# Design review: a minibinder against a NIPSNAP domain-containing protein

The target was a NIPSNAP domain-containing protein from Alphaproteobacteria.

Target sequence: MFVEQRVYTLKPGATPAFLDYYGERGRAVQIGHLGNPVGYYSTEIGPLNQMVMSWYYASLDERTHKRQQLANDPEWMAYLKHAREWVTAQQTTILKPAPFFTEHLQAYIQRGGTHE

Starting binder sequence: SREFLNRARQLLDFAFQDVVGEMLFPFEQEKEEELNYFEQNLRQAAQVQYPDADPGQVEEFLGYIERLRGAADPEEFRAIYEEMRATILRYQS

All structures and effects on binding below were computed predictions, plausible but never measured.

## 1. Glutamate 22 to glutamine and tyrosine 37 to glutamate

Glu22, in the binder's loop, formed salt bridges with target Arg6 and Arg67, hydrogen-bonded to Tyr8, lay against Leu80 and made a backbone hydrogen bond to Arg84. Binder Tyr37, in helix 2, had no lasting target contact. Together, the substitutions had a neutral predicted effect, and the starting design remained the baseline.

Gln22 hydrogen-bonded to target Arg6 and Gln90, Glu37 grazed target Thr92, and binder Met23 settled against target Ala71 and Leu80. These contacts may have offset the lost salt bridges, though either substitution could have masked the other.

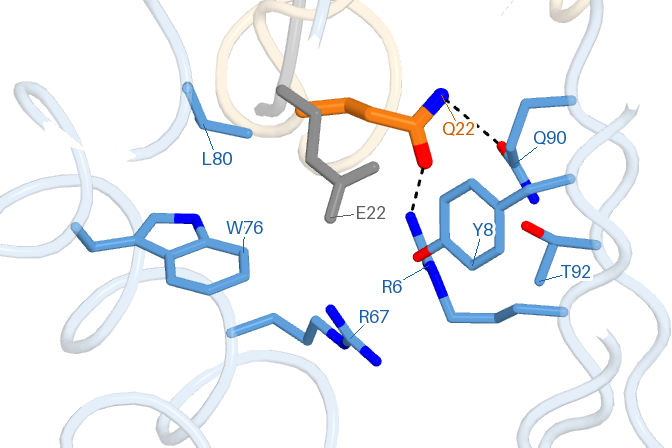
Binder glutamate 22 (gray) to glutamine (orange), with target residues including Arg6, Tyr8, Arg67 and Gln90 in blue. Only one of the repeated predictions is pictured each time, with dashes for its possible hydrogen bonds; the description keeps to bonds found in a majority of the models.

## 2. Glutamate 30 to glutamine

Binder Glu30, in helix 2, made no consistent contact with the target. Removing its charge left predicted binding essentially unchanged, and the baseline stayed.

Gln30 only brushed target Gln90. In the binder's loop, Leu24 traded target Gln90 for Leu80, while Phe25 lost target Val87 and Thr88, apparently with no net benefit.

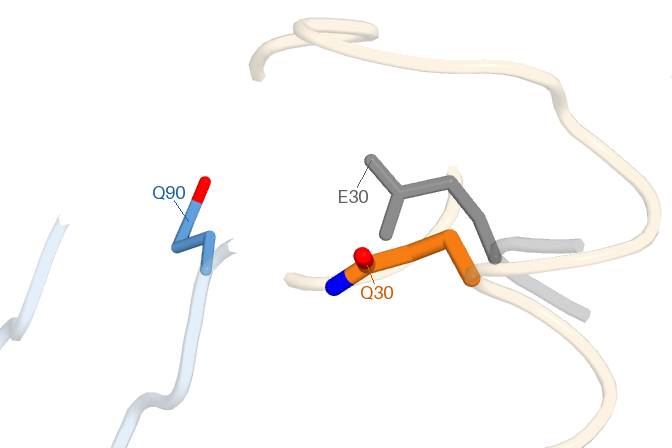
Binder glutamate 30 to glutamine, beside target Gln90.

## 3. Glutamate 33 to glutamine

Further along helix 2, binder Glu33 lightly touched target Gln91. The predicted effect of the substitution was neutral, and it was not kept.

Gln33 hydrogen-bonded to the backbone of target Gln90. Losses elsewhere may have cancelled that gain: binder Leu24 came away from Gln90, and binder Glu22 lost its backbone hydrogen bond to target Arg84.

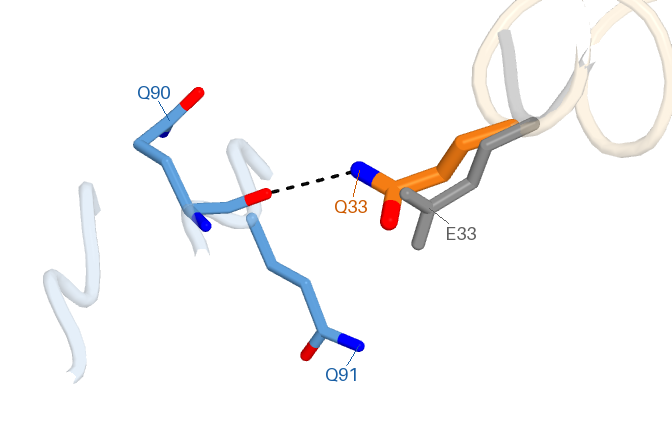
Binder glutamate 33 to glutamine, with target Gln90 and Gln91.

## 4. Phenylalanine 25 to valine

Phe25, in the binder's loop, lay across target Val87 and the strand residues Thr88, Ala89 and Gln90. The predicted effect was positive, and this variant became the baseline.

Val25 touched only target Ala89, but its neighbor Leu24 left target Gln90 and gained Leu80, Ala83 and Val87. Binder Glu22 lost its backbone hydrogen bond to target Arg84. The smaller side chain probably let the loop seat Leu24 among nonpolar residues, which may have been worth more than the ring's broad contact.

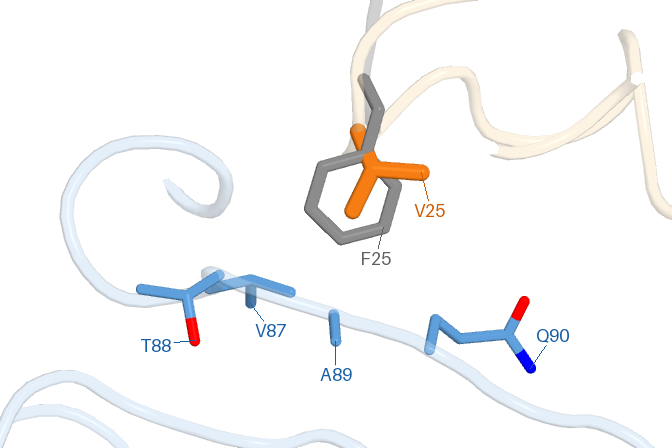
Binder phenylalanine 25 to valine, with target Val87, Thr88, Ala89 and Gln90.

## 5. Arginine 9 to leucine

Binder Arg9, in helix 1, formed a salt bridge with Asp61 on a target helix. Leucine had a negative predicted effect, so Arg9 was retained.

Leu9 found no stable partner, although binder Glu22 regained its backbone hydrogen bond to target Arg84. The likely cost was the charge pair, which a shorter, nonpolar side chain could not supply.

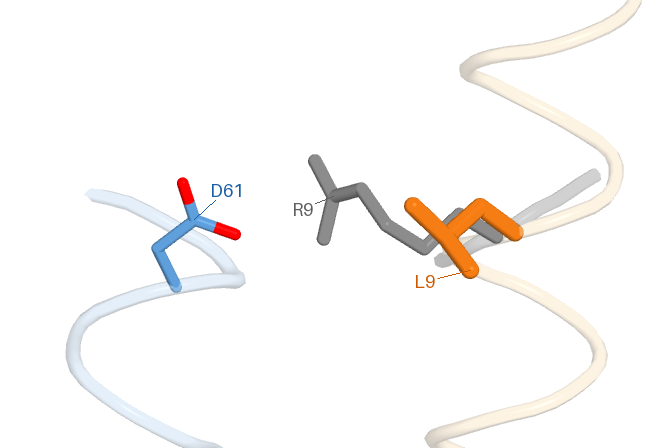
Binder arginine 9 to leucine, with target Asp61.

## 6. Valine 25 to alanine

In the baseline loop, binder Val25 rested on target Ala89. When it was trimmed to alanine, the predicted effect was strongly negative, and valine stayed.

Ala25 still touched target Ala89 and also reached Gln90, to which both it and binder Leu24 made backbone hydrogen bonds. Binder Glu22, however, lost target Tyr8 and Leu80 and lay against Arg67 and Trp76. The loop seemed to have shifted unfavorably. With both phenylalanine and alanine ranking lower, valine's intermediate size and branched shape may have held it best.

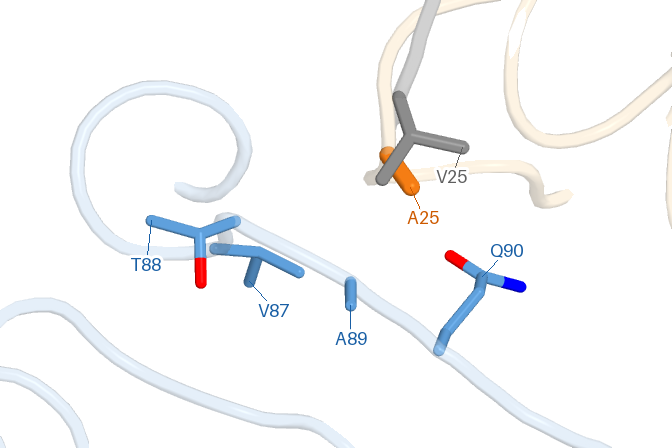
Binder valine 25 to alanine, with target Val87, Thr88, Ala89 and Gln90.

## 7. Aspartate 13 to serine and leucine 24 to serine

Binder Asp13, in helix 1, leaned on target Thr64, while the loop's Leu24 nestled among target Tyr8, Leu80, Ala83, Arg84 and Val87. The pair had a large negative predicted effect and was dropped.

The binder could not be placed reliably, so no new contacts could be read. Putting a small polar residue into a largely hydrophobic patch was the more plausible cause, but the substitutions were not tested separately.

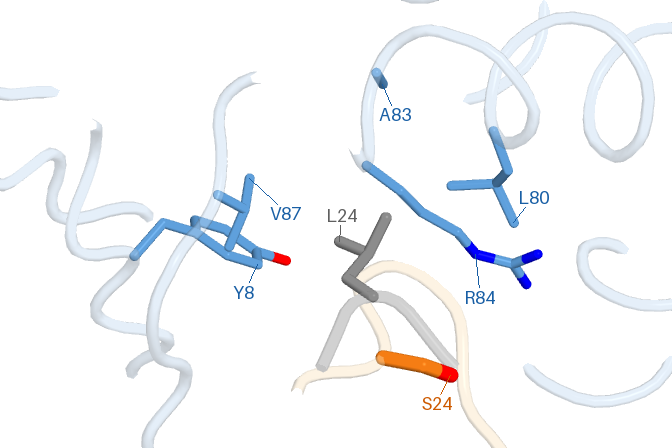
Binder leucine 24 to serine, with target Tyr8, Leu80, Ala83, Arg84 and Val87.

## 8. Glutamine 10 to methionine and glutamate 22 to leucine

Binder Gln10, in helix 1, touched target Leu60. The loop's Glu22 paired with target Arg6 and Arg67, hydrogen-bonded to Tyr8 and contacted Leu80. The predicted effect was strongly negative, leaving the baseline in place.

No trustworthy bound arrangement emerged. Unlike the glutamine in variant 1, leucine offered no side-chain hydrogen bonds to the target's arginines, which might explain the difference. A contribution from Met10 could not be excluded.

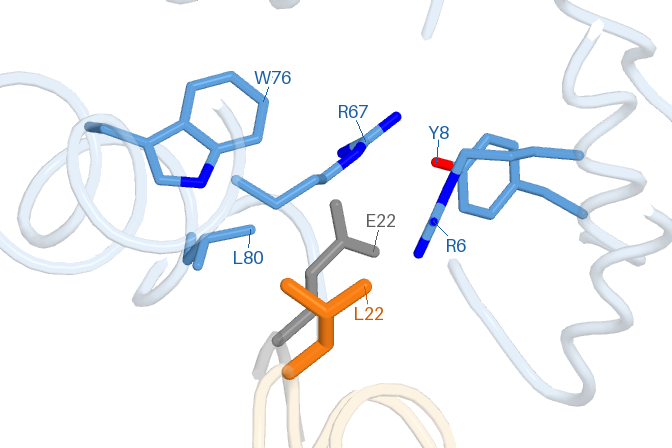
Binder glutamate 22 to leucine, with target Arg6, Tyr8, Arg67, Trp76 and Leu80.

## 9. Phenylalanine 14 to glutamate

From helix 1, binder Phe14 contacted Arg63 on a target helix and Thr92 and Ile94 on a target strand. This substitution alone had a large negative predicted effect and was rejected.

The modelled complex was too uncertain to interpret. The ring had probably filled the space between helix and strand, where glutamate would offer less nonpolar surface and be costly to bury, even near an arginine.

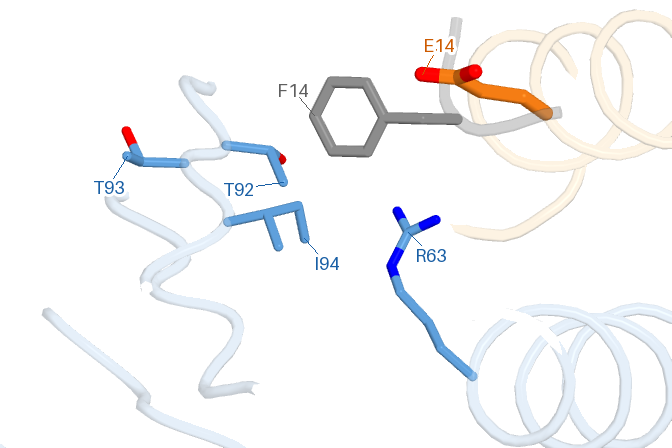
Binder phenylalanine 14 to glutamate, with target Arg63, Thr92, Thr93 and Ile94.

## 10. Glutamine 29 to tyrosine

Binder Gln29, in helix 2, skimmed target Thr88 and Ala89. With tyrosine, the predicted effect was negative, and glutamine was kept.

Tyr29 made no persistent target contact. So little had changed at the interface that the contacts did not explain the decline.

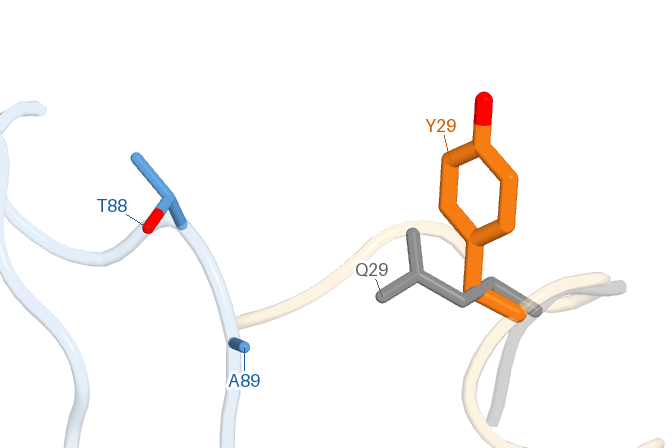
Binder glutamine 29 to tyrosine, with target Thr88 and Ala89.

## 11. Glutamine 17 to tyrosine

Binder Gln17, in helix 1, hydrogen-bonded to target Arg63 and to the backbone of Thr64, against which it also rested. The predicted effect was about neutral, so the baseline did not change.

Tyr17 instead lay against target Arg67 and hydrogen-bonded to it, and binder Glu22 recovered its backbone hydrogen bond to target Arg84. One set of contacts along the target helix apparently replaced another of similar value.

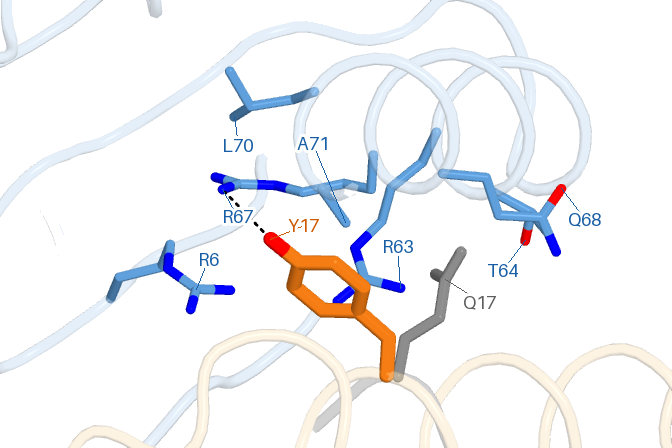
Binder glutamine 17 to tyrosine, with target residues including Arg63, Thr64 and Arg67.

## 12. Methionine 23 to lysine

Met23, in the binder's loop, had only a glancing contact with target Arg84. Lysine gave a negative predicted effect and was not carried forward.

Lys23 touched that arginine just as lightly, so the contacts offered no clear explanation. Repulsion between the added positive charge and this arginine-rich surface was one possibility.

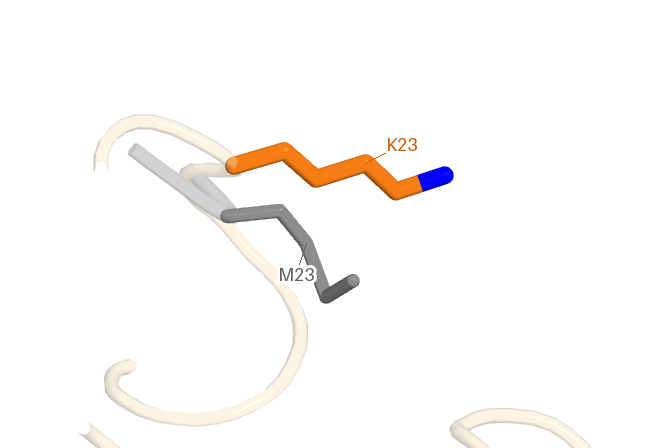
Binder methionine 23 to lysine, with no target residue near enough to be drawn.

## 13. Aspartate 18 to glycine and leucine 24 to aspartate

Binder Asp18, in helix 1, hydrogen-bonded to target Thr92, and binder Leu24 occupied the patch formed by target Tyr8, Leu80, Ala83, Arg84 and Val87. Their joint replacement had a strongly negative predicted effect, and the baseline stood.

Gly18 lost regular contact with the target. Asp24 formed a salt bridge with target Arg84 but left the rest of the patch, while binder Glu22 gained contacts with target Trp76 and Arg84. The new charge pair probably could not replace leucine's hydrophobic packing, though glycine may also have weakened helix 1.

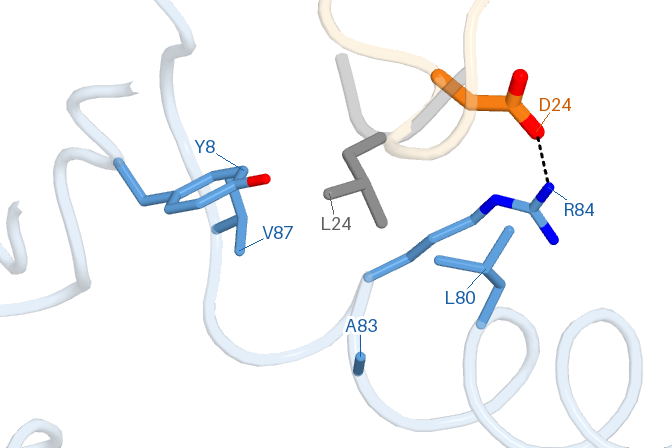
Binder leucine 24 to aspartate, with target Tyr8, Leu80, Ala83, Arg84 and Val87.

## 14. Glutamate 30 to glutamine

The substitution from variant 2 was repeated on the baseline carrying Val25, where binder Glu30 just reached target Gln90. The predicted effect was positive, and Gln30 joined the baseline.

Gln30 hydrogen-bonded to both the side chain and backbone of target Gln90, and binder Glu22 gained packing against target Tyr8. Unlike a carboxylate, the amide could donate hydrogen bonds as well as accept them. Its neutral result alongside Phe25 suggested that the benefit depended on how the nearby loop sat.

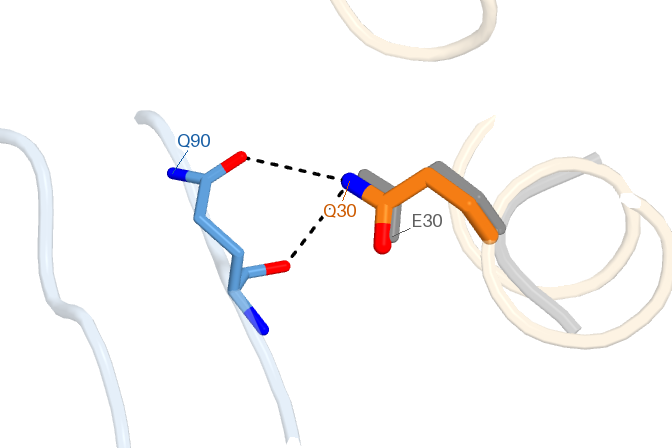
Binder glutamate 30 to glutamine, with target Gln90.

## 15. Aspartate 18 to glutamate and tyrosine 37 to aspartate

Binder Asp18 hydrogen-bonded to target Thr92, while Tyr37, in binder helix 2, grazed target Gln91. The combination had a positive predicted effect, and both substitutions entered the baseline.

Glu18 kept the hydrogen bond, packed against target Thr92 and formed salt bridges with Arg6 and Arg63, despite approaching the target's negatively charged Glu4. Asp37 had no regular target contact, and binder Met23 lost a backbone hydrogen bond to target Arg84. Glutamate's extra methylene plausibly brought its charge within reach of the arginines, but neither substitution's share was isolated.

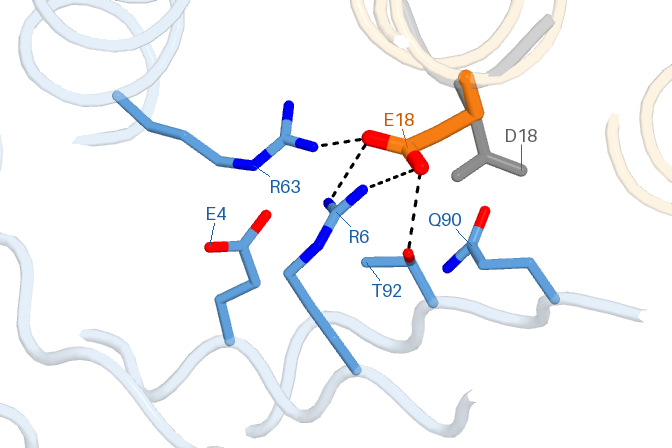
Binder aspartate 18 to glutamate, with target Glu4, Arg6, Arg63, Gln90 and Thr92.

## 16. Glutamate 18 to tyrosine

Binder Glu18 bridged target Arg6 and Arg63 and hydrogen-bonded to Thr92, close to Glu4. The predicted effect of tyrosine was strongly negative, so glutamate remained.

Tyr18 lay along target Gln91 and Thr92 and hydrogen-bonded to the backbone of Gln90, but the salt bridges were gone. Binder Glu22 also lost target Tyr8, and binder Leu24 lost target Val87. The missing charge and a disturbed loop probably outweighed the new strand contacts.

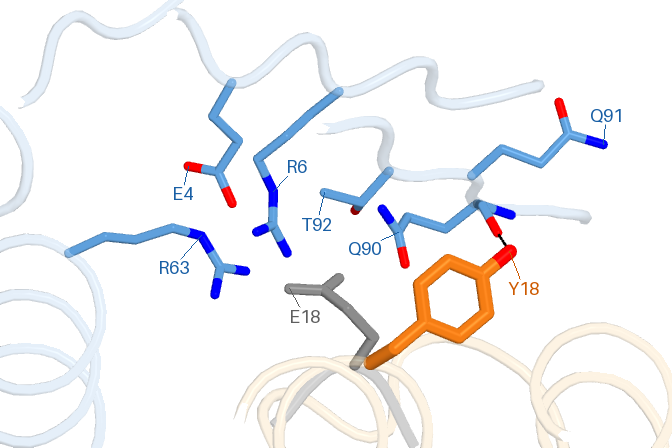
Binder glutamate 18 to tyrosine, with target Glu4, Arg6, Arg63, Gln90, Gln91 and Thr92.

## The best design

Variant 15 was the best overall. It combined phenylalanine 25 to valine, glutamate 30 to glutamine, aspartate 18 to glutamate and tyrosine 37 to aspartate. Its predicted binding was far better than that of the starting design, and its interface was modelled with confidence.

Final binder sequence: SREFLNRARQLLDFAFQEVVGEMLVPFEQQKEEELNDFEQNLRQAAQVQYPDADPGQVEEFLGYIERLRGAADPEEFRAIYEEMRATILRYQS

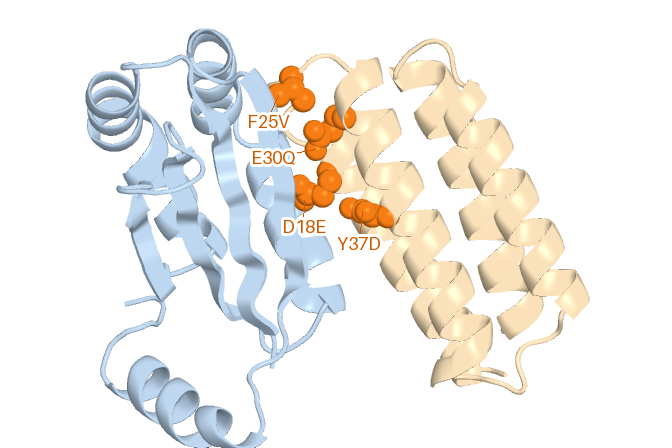
The whole final complex, with the target in pale blue, the binder in pale orange and the side chains that differ from the start as orange spheres.

## What the predictions favored

The predictions favored acidic side chains facing the target's arginines, flanked by hydrophobic anchors. Binder Glu18 reached target Arg6 and Arg63, and binder Glu22 reached target Arg6 and Arg67, although glutamine at 22 was tolerated in one paired variant. The apparent anchors were an aromatic ring at binder position 14, against target Arg63, Thr92 and Ile94, and leucine at binder position 24, in the patch around target Tyr8, Leu80 and Val87. The evidence for positions 22 and 24 came from contacts and paired substitutions only.

Around this core, the preferred binder residues were valine at 25, arginine at 9 opposite target Asp61 and, once Val25 was present, glutamine at 30 opposite target Gln90. Binder position 17 accepted glutamine or tyrosine, and position 33 glutamate or glutamine.

On the binder, the predictions argued against glutamate at 14, tyrosine at 18 or 29, leucine at 9, lysine at 23, and either alanine or phenylalanine at 25. Less certainly, they also disfavored glycine at 18, a nonpolar residue at 22 and a small polar or acidic one at 24.